Reading a minibinder's interface with elongation factor P

A phenylalanine on one strand of the target offers its aromatic ring to a binder, among neighbors both greasy and polar. The target is elongation factor P from Chlorobium limicola, and the binder is a 67-residue design with two helices. Every structure and every effect on binding here is computed by a model, not measured.

Target sequence: MTSISNVSKGSIIRFKGEPHIIESLVHRTPGNLRAFYQANMKNLKTGRNVEYRFSASESVDLIVTERKQYQYLYRDGNDYVMMDNDTFDQINVQELSIGPSARFLKDGINVTIIFSDDGSILDVELPTFVEVEVMETSPATKDDRATSGTKPATVETGAEVSVPMFIQCGSVIRVDTRTGEYIERVKK

Starting binder: QDILEEIKQRIFYLIIYIRRRMRRGGSISRREARQVQREIERLKRLYRRFRREFRRRRRRRRRRRRQ

Predicted structure:
Amino acid sequence: MTSISNVSKGSIIRFKGEPHIIESLVHRTPGNLRAFYQANMKNLKTGRNVEYRFSASESVDLIVTERKQYQYLYRDGNDYVMMDNDTFDQINVQELSIGPSARFLKDGINVTIIFSDDGSILDVELPTFVEVEVMETSPATKDDRATSGTKPATVETGAEVSVPMFIQCGSVIRVDTRTGEYIERVKK
Amino acid sequence: QDILEEIKQRIFYLIIYIRRRMRRGGSISRREARQVQREIERLKRLYRRFRREFRRRRRRRRRRRRQ
């Protein structure tokens, strides 16, 4: 147990029995009210976002972690095979440990794997953005008068991404791995 | 640029090469696969050797800068 004041963005705490990563933590000092910390967290077991206010004196269970750099090699059945960037040891990582962002794992990208002190995997962090080729989508439209719409596209990793109507097969797009959203077309 | 990055990329390539050629319809013999695996192991040893040298050189530079 430690004071909430020792917790920062990226810390992992045990909250209501489950690991949560702190995504933001803001110290609030209302005028005639007691200070508190407004937290936005993600439950690492369920993927759910959680907002909570910690009193300034509240103790939390900070999980001791180790972050290691891995490279994604390939999929083997239901497992994602990852290689440690320093030791080259290979481990199998279940899709559940990666969550929805697994659909953006492109061969050779680097990920960060966060381990608990007991050796279990708490989370797998992909790069915020990946660049992927569009493999299947409807033809591009040249009619700007229908311009605000989007269409589904299947990218090289198998994920479905909503893209602007001007995107065509063979385009390379930048996608946010956290939200699954199209960011921009990558120029050559 | 960084020799360590180049070695890592080569290790990655050889691992993927074996994986792809050993899949259904693969065109790699067990002998060739063993040869490639031995090359992977040589590259891992080379990587570890250069990593040790770079860490030793960084420590020496930090000590000289303090003086």

That ring is Phe88. Residues numbered above 70 here are the target's, and all others are the binder's. Each candidate is made from, and compared with, the baseline, meaning the best design so far.

What happens if we change isoleucine 15 to glutamate and arginine 51 to methionine? Ile15, on the first helix, rests against Met83. Arg51, on the second, holds Asp86 by a salt bridge and a backbone hydrogen bond.

Result: Predicted affinity decreases. Glu15 hydrogen-bonds to Gln90, Met51 has no lasting partner, and Arg19 trades its bond to the Arg75 backbone for a salt bridge with Asp76. The new polar contacts apparently cannot repay the losses.

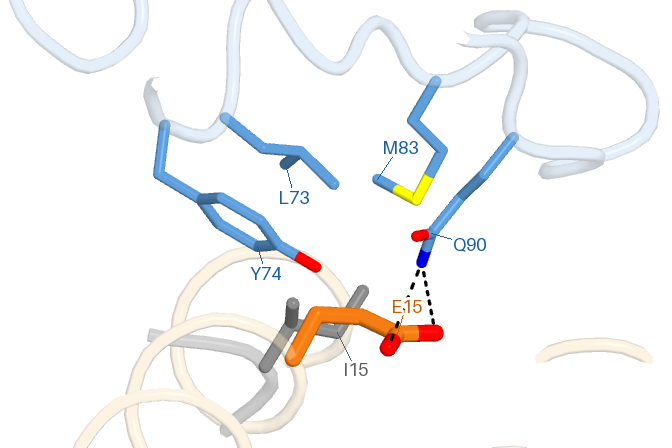
Isoleucine 15 to glutamate near Met83 and Gln90, with the old side chain gray, the new one orange and target residues blue. Each close-up shows one of several predicted models, with close polar atoms joined by dashes; only those that persist from model to model count as bonds in the text.

How about lysine 8 to glutamate, phenylalanine 12 to methionine and tyrosine 47 to lysine? Lys8 and Tyr47 reach Phe88 from different helices, while Phe12 lies across Gln71, Leu73, Asp107 and Gly108.

Result: The modelled interface deteriorates sharply, and the binder cannot be placed reliably. Removing two rings may cost too much packing, but there are no trustworthy contacts to check.

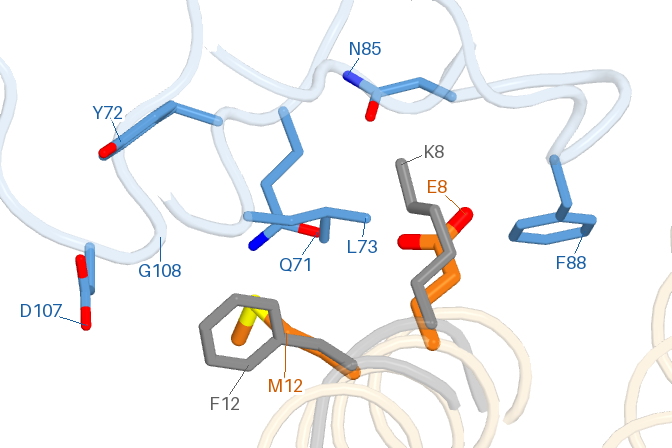
Mutations to Met12 and Glu8, overlaid on the baseline pose near Gln71, Leu73 and Phe88.

Suppose lysine 8 to glutamate comes with arginine 19 to glutamine instead? Lys8 touches Phe88, and Arg19 leans on Tyr74 while bonding to the Arg75 backbone.

Result: Computed binding goes down steeply. Both new residues keep their aromatic partners, but the backbone bond disappears. Charge may matter too, since Glu8 puts an acid in the neighborhood of Asp86.

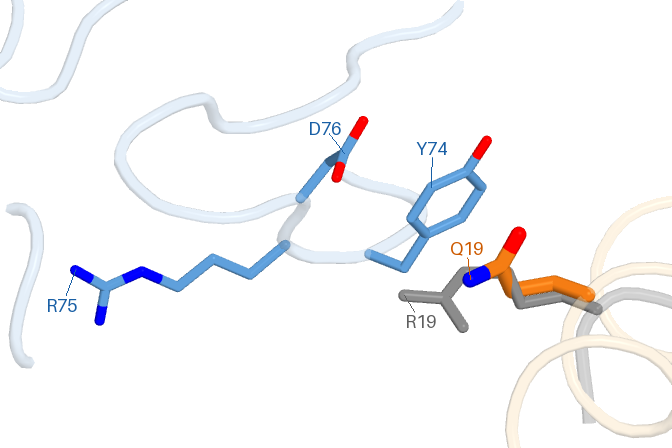
Arginine 19 to glutamine beside Tyr74, Arg75 and Asp76.

What of lysine 8 to tyrosine with tyrosine 47 to glycine? Both original side chains lie against Phe88.

Result: The pair is expected to hurt badly, and no dependable pose emerges. Glycine removes a ring and tends to loosen helices, though Tyr8 could also be responsible.

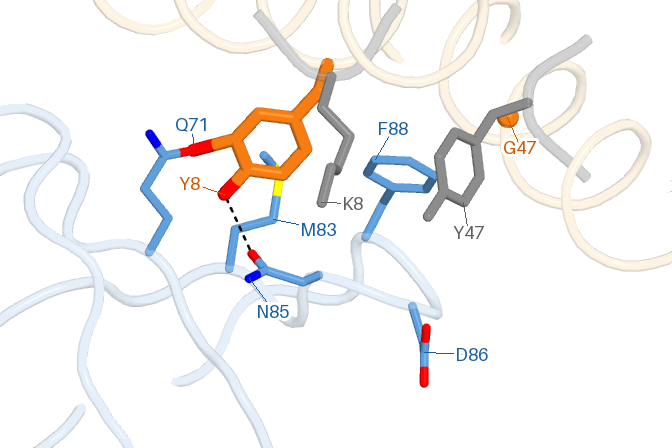
Mutations to Tyr8 and Gly47 near Asn85, Asp86 and Phe88.

Where do phenylalanine 12 to isoleucine, arginine 19 to isoleucine and lysine 44 to proline take us? The old residues contact the Gln71 patch, Tyr74 with Arg75, and Phe88, respectively.

Result: Predicted affinity decreases greatly, and the binder shifts. Ile12 now meets Gln71, Asn85 and Phe88, Ile19 meets Leu73 and Tyr74, and Pro44 stays on Phe88. Lys8 takes over Asp86 from Arg51, but Glu5 also approaches that acid. Proline within a helix and the missing ring are both plausible causes.

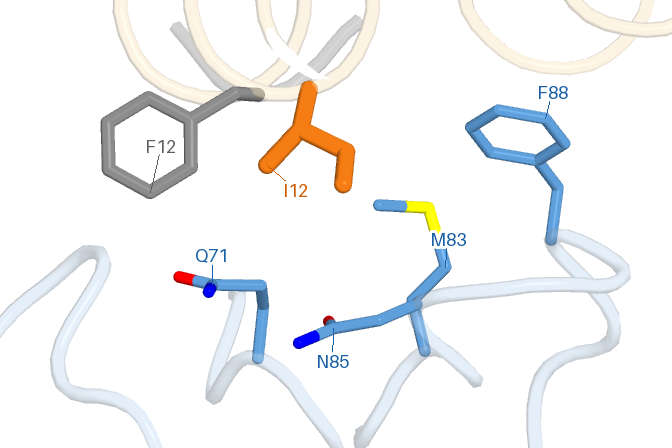
Phenylalanine 12 to isoleucine near Gln71, Asn85 and Phe88, with the old binder overlaid on the new pose.

And phenylalanine 12 to leucine with arginine 55 to serine? Phe12 spans four target residues, and Arg55 grazes Asp86.

Result: Computed binding goes far down. Leu12 keeps only Gln71 and Gly108, Ser55 has no stable contact, and Arg51 loses its backbone bond. Leucine probably covers too little of the patch.

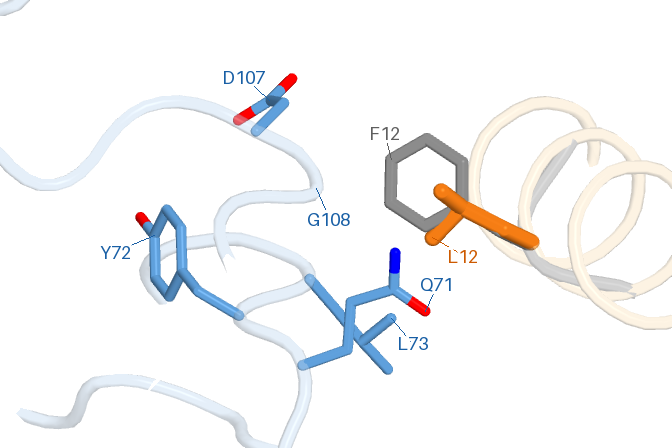
Phenylalanine 12 to leucine beside Gln71, Leu73, Asp107 and Gly108.

What follows from isoleucine 11 to leucine, arginine 19 to asparagine and arginine 55 to phenylalanine? Ile11 bridges Met83 and Phe88, Arg19 sits on Tyr74, and Arg55 brushes Asp86.

Result: The modelled interface deteriorates markedly. Asn19 hydrogen-bonds to Tyr74 and Gln90, but Leu11 misses Met83, Phe55 finds no partner, and Arg51 loses its backbone bond. Side-chain shape may matter at position 11, since leucine and isoleucine are the same size.

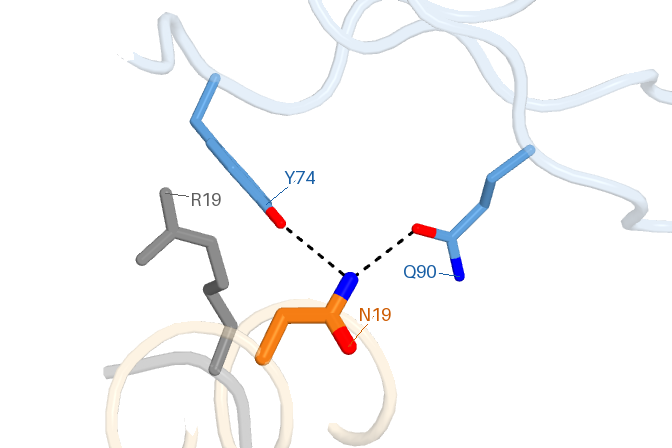
Arginine 19 to asparagine near Tyr74 and Gln90, with the old binder overlaid on the new pose.

What about three amides: phenylalanine 12 to glutamine, arginine 19 to asparagine and arginine 55 to asparagine? These replace contacts with the Gln71 patch, Tyr74 and, faintly, Asp86.

Result: Predicted affinity decreases heavily. Gln12 bonds to Gln71 and Asn19 to Tyr74, yet Ile11 and Ile15 both leave Met83. Hydrogen bonds again seem a poor exchange for nonpolar packing.

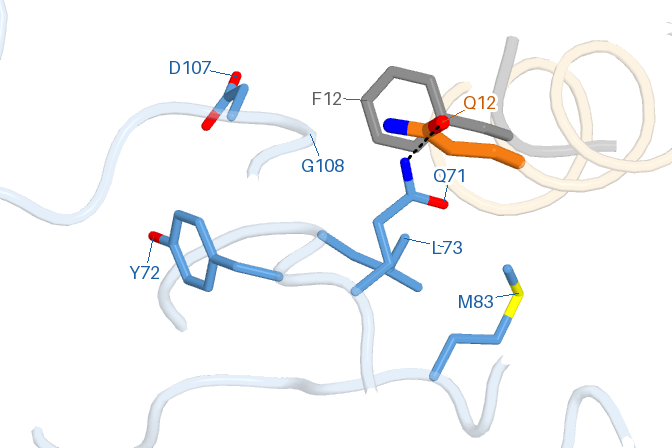
Phenylalanine 12 to glutamine near Gln71, Leu73 and Met83.

How do isoleucine 11 to valine and phenylalanine 12 to methionine fare? The originals cover Met83, Phe88 and the Gln71 patch.

Result: Together they are expected to hurt a great deal. Val11 keeps both partners, but Met12 misses Asp107 and Ile15 slips off Met83. A flexible chain probably fills the patch less well than a flat ring.

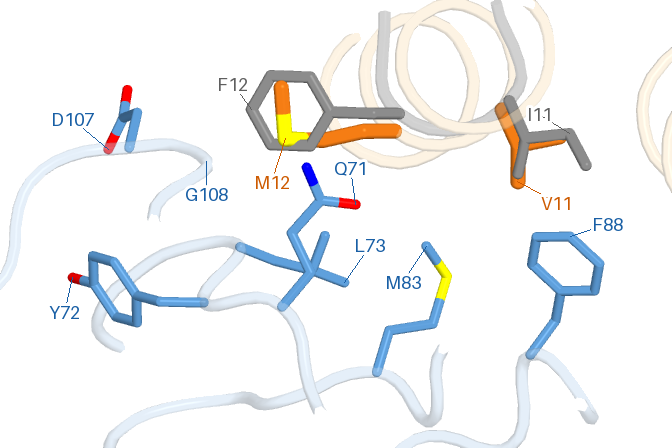
Mutations to Val11 and Met12 among Gln71, Leu73, Met83 and Phe88.

What comes of arginine 19 to histidine and tyrosine 47 to phenylalanine? Arg19 engages Tyr74 and the Arg75 backbone, and Tyr47 touches Phe88.

Result: The modelled interface improves, and this candidate becomes the baseline. His19 stays on Tyr74 without the backbone bond, so that bond appears dispensable. Phe47, lacking the hydroxyl, lies against Asp86 as well as Phe88. Ring packing at either position could explain the gain.

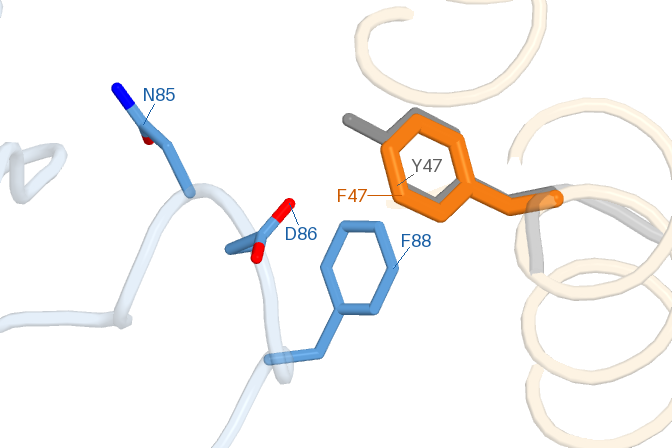
Tyrosine 47 to phenylalanine beside Asn85, Asp86 and Phe88.

Now what about lysine 8 to arginine, isoleucine 15 to valine and isoleucine 16 to methionine? In this baseline, Lys8 touches Asn85 and Phe88, Ile15 touches Met83, and Ile16 touches Leu73.

Result: Computed binding goes up, and all three mutations carry forward. Arg8 keeps the packing while adding a bond to the Asn85 backbone and a salt bridge with Asp86. Met16 spans Leu73 and Tyr74, while Val15 only skims the target. The longer reach of Arg8 and Met16 may help, but neither is tested alone.

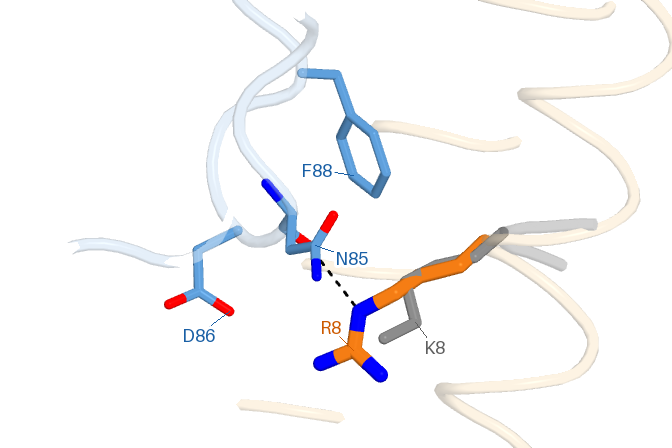
Lysine 8 to arginine beside Asn85, Asp86 and Phe88.

What do glycine 25 to proline and arginine 55 to glutamate do? Neither Gly25, in the loop, nor Arg55 has a steady contact in this baseline.

Result: Predicted affinity is about the same, and the baseline stays. Neither replacement engages the target. Arg8 loses its salt bridge, suggesting that this contact is not essential.

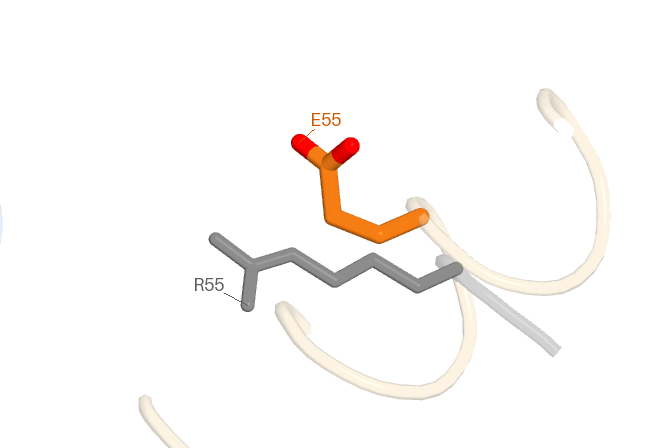
Arginine 55 to glutamate, with no target residue close enough to draw.

And arginine 10 to glutamine, isoleucine 18 to leucine and glycine 25 to proline? None of the three maintains contact with the target.

Result: Computed binding holds level, so nothing is adopted. The replacements also stay clear of the target, which likely explains the tolerance.

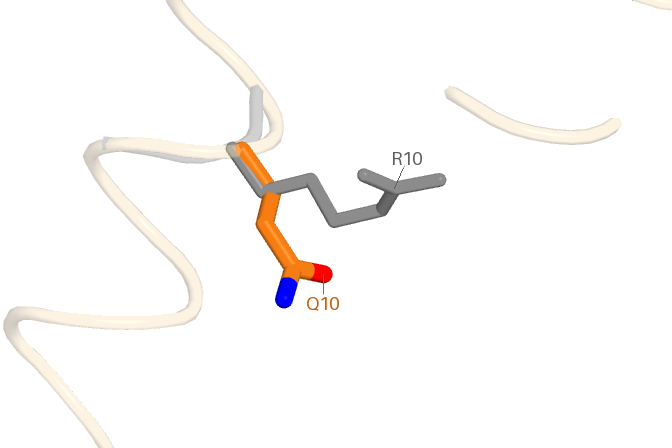
Arginine 10 to glutamine, with no target residue in range.

What if we combine isoleucine 11 to valine, histidine 19 to tyrosine and phenylalanine 47 to lysine? Ile11 contacts Met83 and Phe88, His19 contacts Tyr74, and Phe47 contacts Asp86 and Phe88.

Result: The modelled interface deteriorates severely. Val11 and Tyr19 keep their partners. Lys47 still touches Phe88, bonds to the Asn85 backbone and pairs with Asp86, while Arg8 loses its own salt bridge. The contacts alone do not explain so large a drop, though losing the ring may contribute.

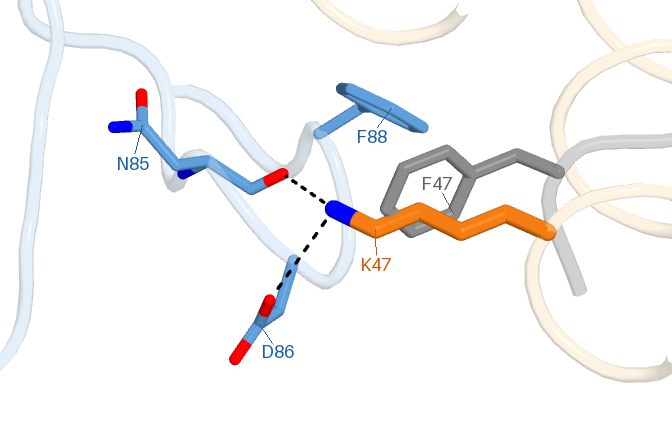
Phenylalanine 47 to lysine near Asn85, Asp86 and Phe88.

How about arginine 55 to glutamate with arginine 58 to alanine? Both sit on the second helix without a lasting target partner.

Result: The pair is expected to make little difference, and the baseline stands. Neither new residue makes steady contact, so these charges seem unimportant.

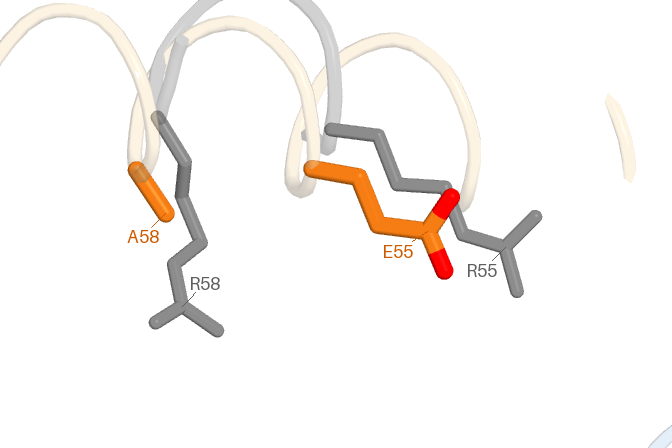
Mutations to Glu55 and Ala58, with no target residue nearby.

What happens with arginine 8 to methionine and phenylalanine 12 to leucine? Arg8 engages Asn85, Asp86 and Phe88, and Phe12 covers the Gln71 patch.

Result: Predicted affinity decreases drastically, leaving no credible pose. Methionine cannot make arginine's polar bonds and leucine lacks the ring, so two anchors probably weaken at once.

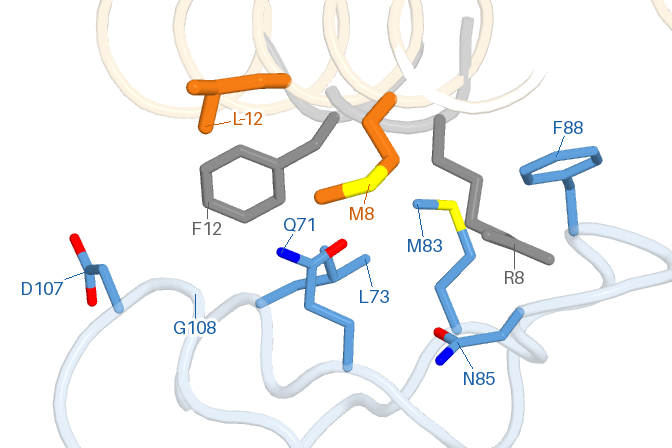
Mutations to Met8 and Leu12, overlaid on the baseline pose near Gln71, Asn85 and Phe88.

The best design overall carries Arg8, Val15, Met16, His19 and Phe47. Its interface is confidently modelled, and it is predicted to bind better than the start.

Final binder: QDILEEIRQRIFYLVMYIHRRMRRGGSISRREARQVQREIERLKRLFRRFRREFRRRRRRRRRRRRQ

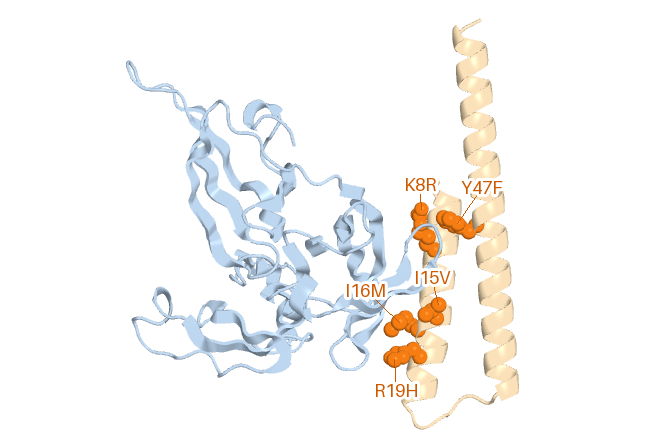
The final complex, with the target pale blue, the binder pale orange and changed side chains as orange spheres.

What does this target want, then? The predictions favor surrounding Phe88 with Arg8, Ile11, Lys44 and Phe47, with Ile11 also reaching Met83. They favor phenylalanine at position 12, over Gln71, Leu73, Asp107 and Gly108: every candidate replacing it fares far worse, although always alongside other mutations. Leu73 and Tyr74 suit a long nonpolar chain at 16, and Tyr74 suits histidine at 19. Arginines supply the polar contacts, with Arg8 at Asn85 and Asp86, Arg51 at the Asp86 backbone, and Arg20 at Asp107.

The predictions argue against an acid at 8, a smaller or reshaped side chain at 11, glycine or proline in the contacting helices, and trading packing for hydrogen bonds. Positions 10, 18, 25, 55 and 58 appear to leave room for change.